# Substitutions in a nanobody against an archaeal AAA family ATPase

The target is a protein from Euryarchaeota annotated as an AAA family ATPase, and the sequence here may be one domain of it.

Target sequence: MRILITGVPGTGKTCISKKVAETLNLAYLNIGEFARDNFDFPIEENEIIIDEEAVENKLVGIDNLVIDSHIPFKADIAIVLRCNPKILLERLKLRGYSKEKINDNLLSEILDYEIYATKELFDDKDIFEVISEDVNETIQQVLKIISGQGISLHKGNHYNFLTDDNILLIENL

Starting nanobody (VHH) sequence: EVQLVESGGGVVQPGGSLRLSCVASRINFKLAAMAWYRQTPGNQRDWLATITQFGPPGYADSVKGRFTVSRDNAKNTVYLQMNSLRPEDTALYYCRDLRKGYWGQGTLVTVSS

The two are predicted to dock like this:
Amino acid sequence: MRILITGVPGTGKTCISKKVAETLNLAYLNIGEFARDNFDFPIEENEIIIDEEAVENKLVGIDNLVIDSHIPFKADIAIVLRCNPKILLERLKLRGYSKEKINDNLLSEILDYEIYATKELFDDKDIFEVISEDVNETIQQVLKIISGQGISLHKGNHYNFLTDDNILLIENL
Amino acid sequence: EVQLVESGGGVVQPGGSLRLSCVASRINFKLAAMAWYRQTPGNQRDWLATITQFGPPGYADSVKGRFTVSRDNAKNTVYLQMNSLRPEDTALYYCRDLRKGYWGQGTLVTVSS
Repeated sequence: MRILITGVPGTGKTCISKKVAETLNLAYLNIGEFARDNFDFPIEENEIIIDEEAVENKLVGIDNLVIDSHIPFKADIAIVLRCNPKILLERLKLRGYSKEKINDNLLSEILDYEIYATKELFDDKDIFEVISEDVNETIQQVLKIISGQGISLHKGNHYNFLTDDNILLIENL
Repeated sequence: EVQLVESGGGVVQPGGSLRLSCVASRINFKLAAMAWYRQTPGNQRDWLATITQFGPPGYADSVKGRFTVSRDNAKNTVYLQMNSLRPEDTALYYCRDLRKGYWGQGTLVTVSS
């Protein structure tokens, strides 16, 4: 079983992925770390520039893992973590990102980029959105989805963040 | 140099319709998040609508149901169809690349009896 946990930076992917992997007795794999350990990809603005196809080829035959990545990778199920843009903005500021990087990541969440990038690689039936505002609640919801419980509550596009108020967050940076 | 060129503005009676166009050059239009804004004298530019290549367009509450944004990637053009126009829709209308922050020059829409 291979599980993707994805979302924009600041949605808590790493914390949630590690706890889900521990609870399910699965391996934990961070794509950024894996890429750094196995490839000589370039680094720009403290981010590794990943060749997704090369990484996918290296993952062939590796199973029983939780993949932590903001870039979608092949799996049996995709969990897309979502975050209210007001909360996300504060989390991104705490990461020490430049205004340009905050703008890019916040706009990506407002415009649903991660869910649509995930849809390019997964069938809709295998994609689930989970709001990530409380870590413990998010972990419990993810575990329920993986066990096949309550999955109808998380299918489809549950969140509409493209609103006047959220656009103003971008304009006021 | 990036250029966003709005056109289609003019004078129309209340209840009328207009279609605005914005032709973009020297941007990666297919990947752009394109938006329409408007500005009345003495006020900030107000967001109206956004369209990307993904998902449905989004609209400000003030224009939902009356305005429709669309795009033609072959022509590098974004459109704003404005229906049921009201005098308070009178403004200078701008096209914007949201991600890169570029603005057009604006096209004037006047709604008056």

The site is mostly helical. One stretch of the target supplies Asp104, Leu107, Ser108, Ile110, Leu111, Asp112, Tyr113 and Tyr116, and another supplies Leu162, Thr163, Asp164, Ile167 and Glu171. Both chains are numbered sequentially, with no antibody numbering scheme.

Every structure and every verdict on binding here comes from computation, and none from experiment. Each mutant is compared with the template, meaning the best design so far. Substitutions are always in the nanobody.

## Arg96Tyr and Arg99Phe

What happens when both of these CDR3 arginines become aromatic? The pair is predicted to be neutral, and the template stays.

Arg96 only grazes the target's Glu171, and Tyr96 finds no steady partner. Arg99 forms a salt bridge with target Asp104, hydrogen-bonds to its backbone and lies against Leu107 and Tyr113. Phe99 gives up the polar bonds but rests on all of these residues and on Leu111, while the nanobody's Phe54 picks up Tyr113. Added nonpolar contact may offset the lost salt bridge.

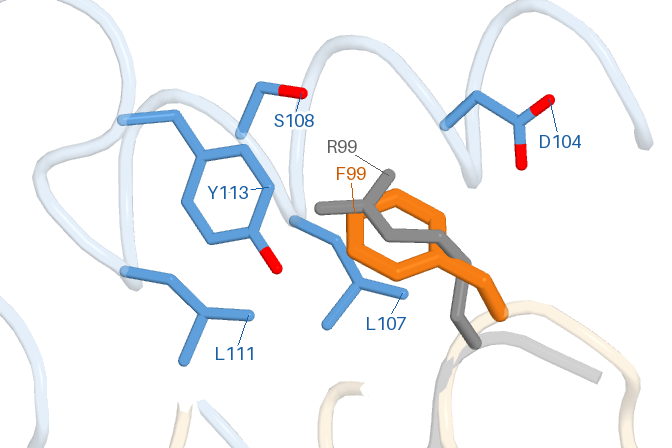
Arg99Phe beside target Asp104, Leu107, Ser108, Leu111 and Tyr113, with the old side chain gray, the new one orange and the target's residues blue. The close-ups each come from a single predicted structure, whose polar contacts are dashed; only those that persist from model to model count as bonds in the text.

## Ala33Leu and Thr52Phe

How does a mutant with larger side chains at 33 in CDR1 and 52 in CDR2 fare? It ranks far worse.

In the template, Ala33 brushes the target's Leu111 and Tyr113, and Thr52 sits against Leu111. The mutant has no reliable docking arrangement, so its contacts cannot be read. Crowding around Leu111 is plausible, but neither substitution can be blamed individually.

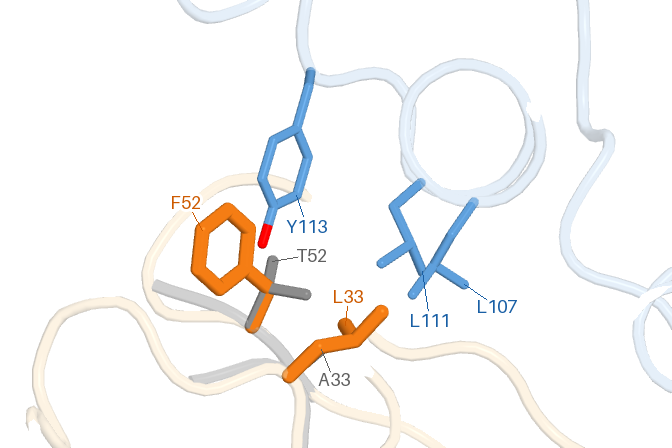
Thr52Phe and Ala33Leu, laid onto the template's pose, near target Leu107, Leu111 and Tyr113.

## Gly55Leu and Arg99Gly

Suppose CDR2 gains a side chain at 55 while CDR3 loses one at 99: what follows? This mutant comes out far behind in the prediction.

Gly55 lies at the edge of the target's Tyr116. Glycine at 99 can supply neither arginine's salt bridge to Asp104 nor the bulk that phenylalanine offers. The model cannot place the nanobody with confidence, and either change could be responsible.

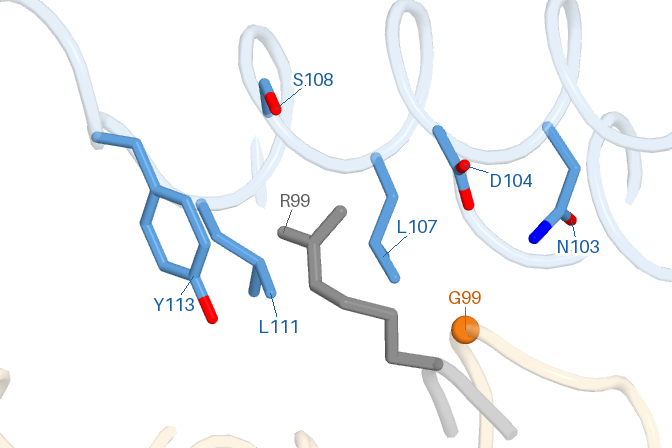
Arg99Gly with target Asp104, Leu107, Ser108, Leu111 and Tyr113.

## Gly55Trp

What does tryptophan at 55 do on its own? It is predicted to be strongly deleterious.

Glycine's light touch on target Tyr116 gives way to a complex with no dependable pose. A large side chain may not fit here, or the loop may need backbone angles that glycine adopts most easily. Either reading also fits the leucine mutant, and both show why a residue with little contact can still matter.

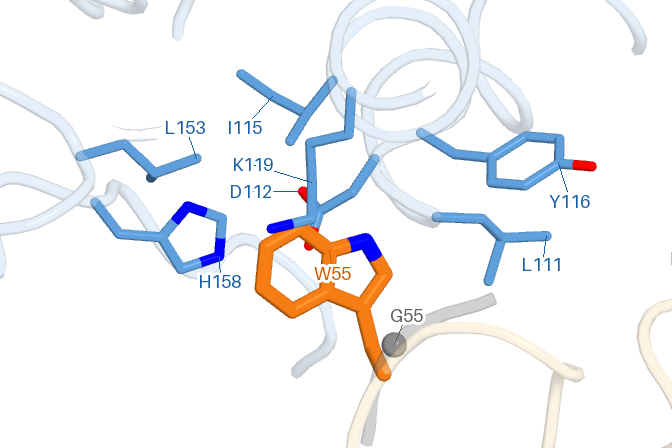
Gly55Trp among target residues including Leu111, Asp112, Ile115 and Tyr116.

## Pro57Ile

How does isoleucine compare with proline at 57 in CDR2? The mutant ranks better and becomes the template.

Pro57 has no steady target contact, and Ile57 only just reaches Leu162. The larger change is next door: the nanobody's Pro56 settles against the target's Leu111, Asp112 and Leu162, while Phe54 leaves Tyr116. Proline restricts the backbone, so replacing it probably lets the loop sit differently.

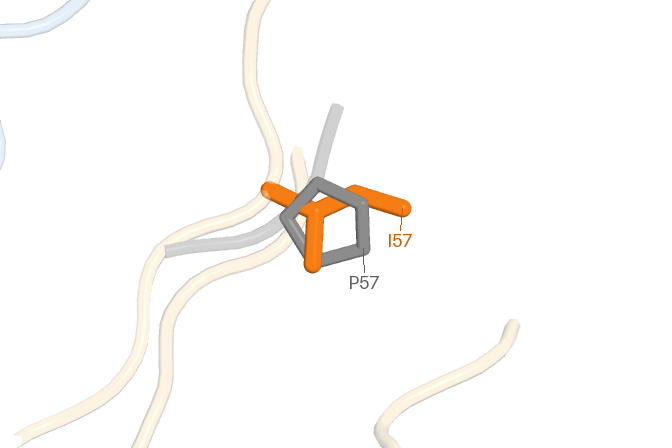
Pro57Ile, with no target residue close enough to be drawn.

## Leu31Glu and Gly101Lys

What comes of adding charges at 31 in CDR1 and 101 in CDR3? The mutant comes out ahead in the prediction, and both substitutions join Ile57 in the template.

Leu31 has no steady contact, and Glu31 merely skims the target's Tyr113. Position 101 makes no lasting contact as either residue. Elsewhere, the nanobody's Gln53 now hydrogen-bonds to Tyr113, and both it and Phe54 lie against that tyrosine. Thr52 loosens from target Leu111, and Pro56 from Leu111 and Asp112. The benefit looks indirect and cannot be assigned to one substitution.

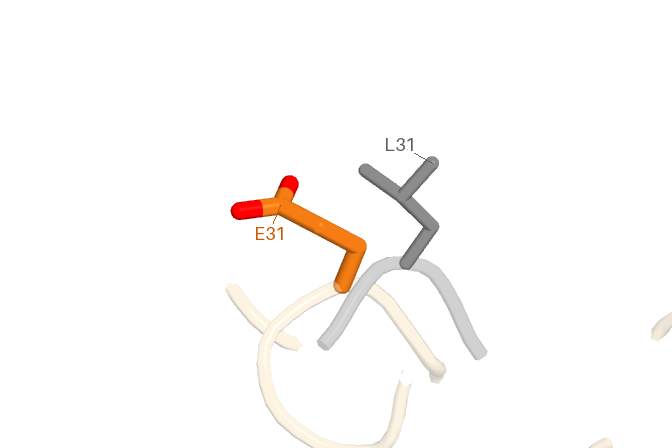
Leu31Glu, with no target residue near enough to appear.

## Thr52Ala

What is the effect of trimming Thr52 in CDR2 to alanine? The ranking is essentially unchanged, and the template keeps threonine.

By now Thr52 only brushes the target's Leu111 and Leu162, and Ala52 retains the light touch on Leu111. The hydroxyl and extra methyl group apparently contribute little in this template.

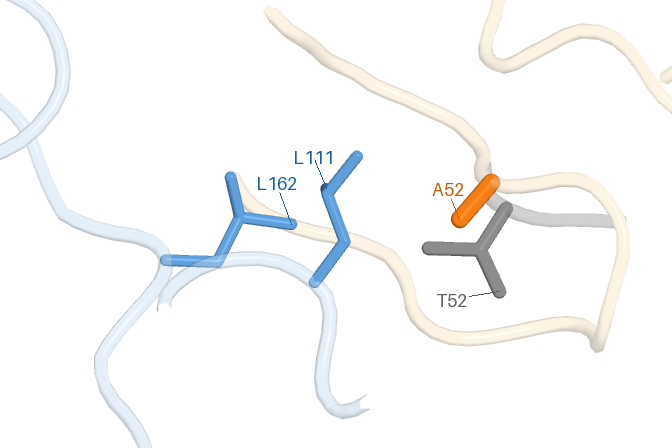
Thr52Ala next to target Leu111 and Leu162.

## Ala33Arg

Where does an arginine at 33 in CDR1 leave the design? It ranks far worse than the template.

Ala33 now rests on the target's Leu111. Arg33 keeps that contact, adds Tyr113, and hydrogen-bonds to Ser108 and the backbone of Asp104. However, the pose shifts. The nanobody's Thr50 trades Leu162 for Leu111, Phe54 reaches Ala117 and Glu120, and framework Trp47 comes off Thr163 and Asp164. The long side chain seems to make room for itself by displacing the nanobody, at a cost its new bonds do not repay.

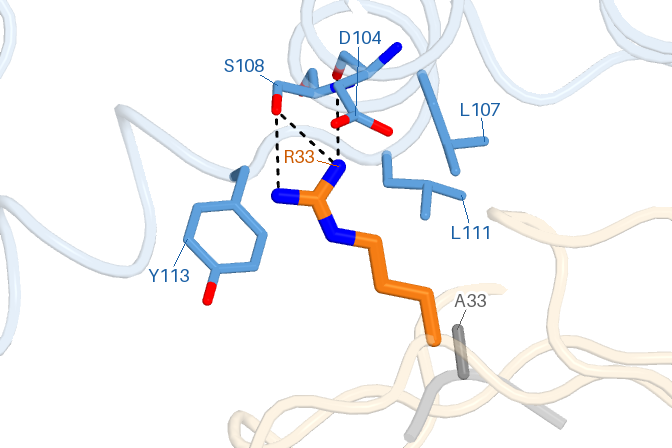
Ala33Arg with target Asp104, Leu107, Ser108, Leu111 and Tyr113.

## Thr50Met

What does the prediction make of methionine at 50 in CDR2? It puts the mutant far behind.

Thr50 lies against the target's Leu162, and Met50 extends to Ile167 as well, a reasonable nonpolar match. The nanobody's Thr52 also gains Leu111 and Tyr113. Yet framework Tyr37 no longer nestles against Glu171, and Trp47 loses its packing on Thr163 and Asp164, despite a new hydrogen bond to Asp164. The longer side chain probably disturbs how the framework is seated.

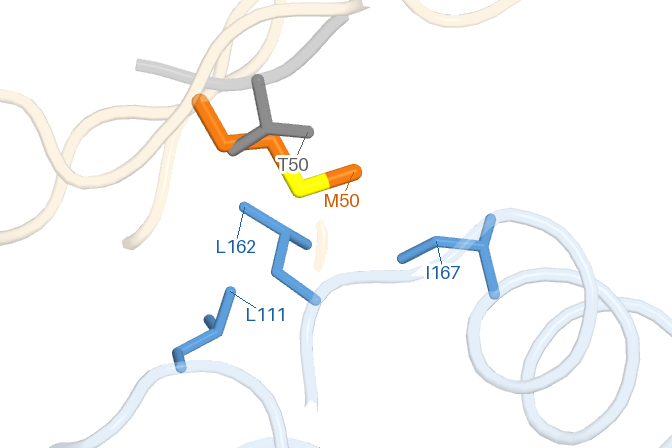
Thr50Met beside target Leu111, Leu162 and Ile167.

## Leu98Arg and Arg99Gly

What if the arginine in CDR3 moves to 98, leaving glycine at 99? The combination is predicted to be strongly deleterious.

In this template Leu98 rests on the target's Leu111, and Arg99 supplements its hold on Asp104 with hydrogen bonds to Ser108 and Tyr113. The mutant yields no trustworthy pose. It puts a charge at a nonpolar contact and strips a well-connected side chain, and either could account for the result.

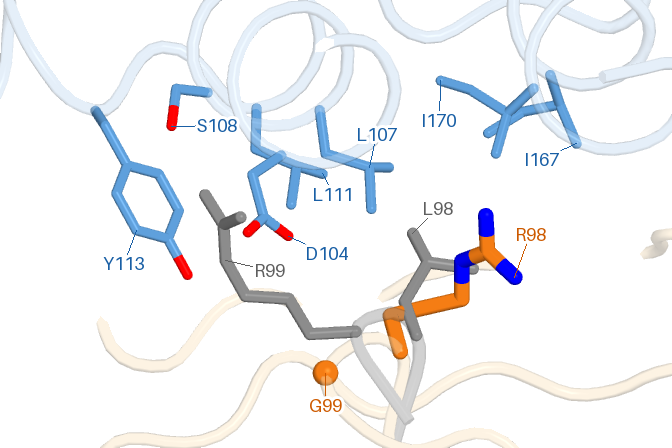
Leu98Arg and Arg99Gly, laid onto the template's pose, with target residues including Asp104, Leu107, Leu111 and Tyr113.

## Phe54Leu

How does leucine compare with the aromatic ring at 54 in CDR2? The two rank about level, so phenylalanine stays.

Phe54 lies against the target's Tyr113 and Tyr116, whereas Leu54 scarcely reaches Tyr116. The nanobody's Gln53 also lets go of Tyr113. Meanwhile Pro56 moves from Tyr116 to Leu111, Asp112 and Leu162. The loop appears to have alternative seatings of similar value.

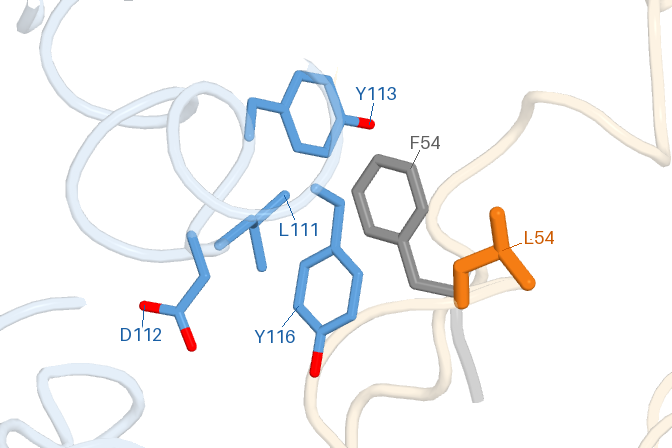
Phe54Leu near target Leu111, Asp112, Tyr113 and Tyr116.

## Ile57His

What does histidine do at 57 in CDR2? This mutant ranks worse, and isoleucine is retained.

Ile57 hardly touches the target's Leu162. His57 hydrogen-bonds to Asp112 and the backbone of Leu111, and presses against both, as well as Tyr116 and Leu162. The nanobody's Thr52 gains Leu111 and Tyr113. But Trp47 loses Thr163 and Asp164, and Thr50 loses Leu162. As with Arg33, richer local contacts seem to come at the expense of the seating around Trp47.

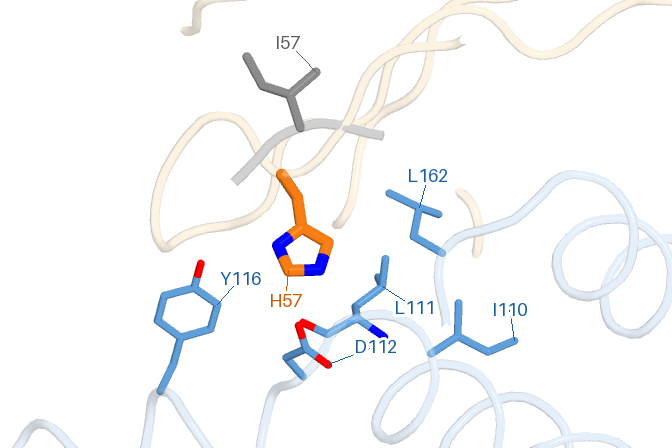
Ile57His with target Ile110, Leu111, Asp112, Tyr116 and Leu162.

## Glu31Tyr

How does the design respond to tyrosine at 31 in CDR1? The substitution is predicted to be neutral and is not carried forward.

Glu31 skims the target's Tyr113, while Tyr31 has no steady partner. The nanobody's Gln53 and Phe54 release Tyr113, and Pro56 gains Leu111, Asp112 and Leu162, much like the exchange seen with Leu54. A negative charge at 31 therefore seems dispensable.

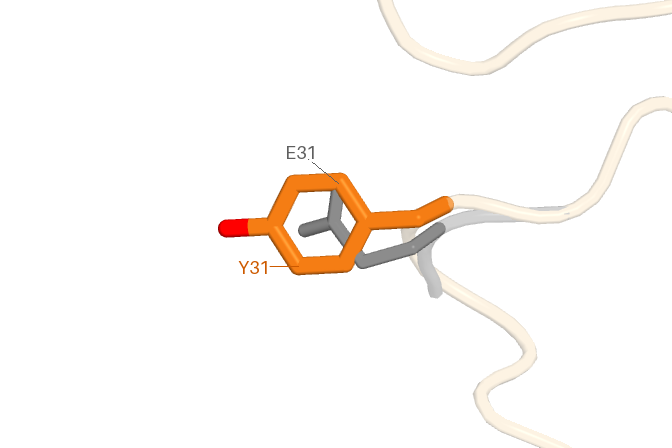
Glu31Tyr, with no target residue within drawing range.

## Ala33Leu and Leu98Trp

What results from enlarging both 33 in CDR1 and 98 in CDR3? The mutant falls far behind in the prediction.

Ala33 and Leu98 both rest on the target's Leu111, and with the larger pair no convincing pose emerges. Overfilling that shared space is a likely cause. It fits the other mutants enlarged at 33, although the effect of Trp98 cannot be separated out.

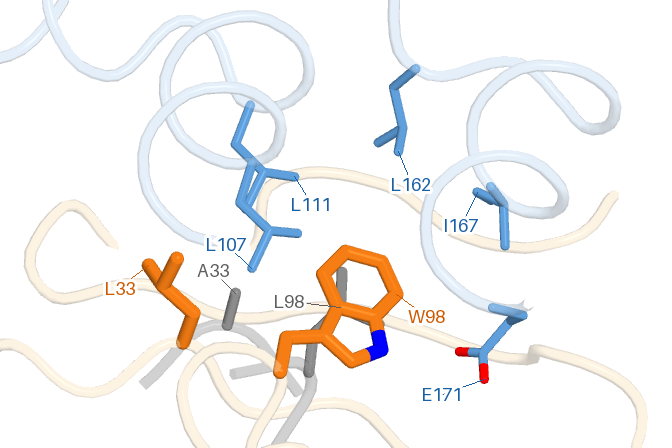
Leu98Trp and Ala33Leu near target Leu107, Leu111, Leu162, Ile167 and Glu171.

## Pro56Leu

What happens when leucine replaces the proline at 56 in CDR2? The substitution is predicted to be beneficial and is kept.

Pro56 lies against the target's Tyr116, whereas Leu56 fits against Leu111, Asp112 and Leu162. The nanobody's Thr52 regains Leu111. Gln53 loses its packing on Tyr113 but keeps the hydrogen bond, and Phe54 still contacts Tyr113 and Tyr116. Leucine suits the target's two leucines, and its reach seems to let the loop combine contacts that it previously traded against each other.

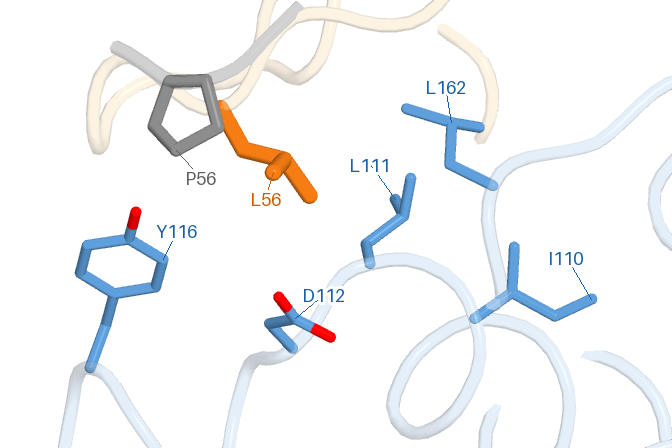
Pro56Leu with target Ile110, Leu111, Asp112, Tyr116 and Leu162.

## The resulting design

The best design carries Leu31Glu, Pro56Leu, Pro57Ile and Gly101Lys. It ranks far better than the starting nanobody, and its interface is predicted with confidence.

Final sequence: EVQLVESGGGVVQPGGSLRLSCVASRINFKEAAMAWYRQTPGNQRDWLATITQFGLIGYADSVKGRFTVSRDNAKNTVYLQMNSLRPEDTALYYCRDLRKKYWGQGTLVTVSS

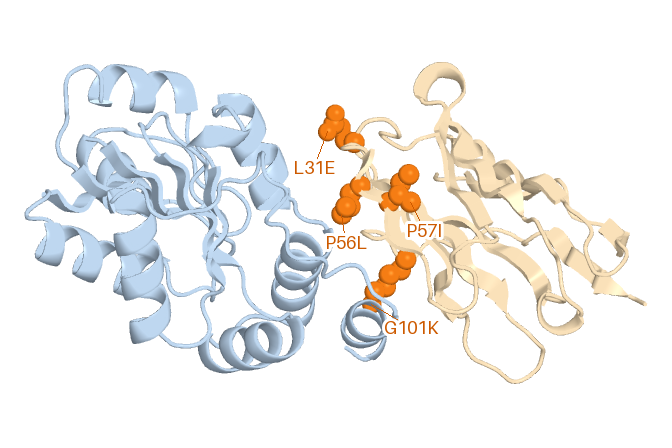
The whole final complex, with the target pale blue, the nanobody pale orange and the side chains that differ from the start as orange spheres.

## What this target wants from a binder

The predictions favor nonpolar side chains of moderate size around the target's Leu111 and Leu162. The nanobody's Leu56 spans both, supported by Thr50, Thr52 and Leu98. Isoleucine is preferred to proline or histidine at 57, probably through its effect on the loop.

Beside this patch, nanobody Arg99 pairs with target Asp104 and bonds to Ser108 and Tyr113. A large side chain seems useful there, since a mutant with phenylalanine holds level and both with glycine rank far worse. Gln53 and Phe54 engage the target's tyrosines, although 54 tolerates leucine, as 52 does alanine and 31 does tyrosine.

The framework carries the rest, with nanobody Trp47 on target Leu162, Thr163, Asp164 and Ile167, and Tyr37 hydrogen-bonded to Glu171. The nanobody's Asp61 makes a backbone hydrogen bond to Asp164 despite their like charges, a pairing that no mutant tests.

The predictions argue against enlarging the nanobody's Ala33, Thr50 or Gly55, and against new contacts that loosen Trp47. They favor small residues at those three positions and snug nonpolar contact that leaves the framework seated.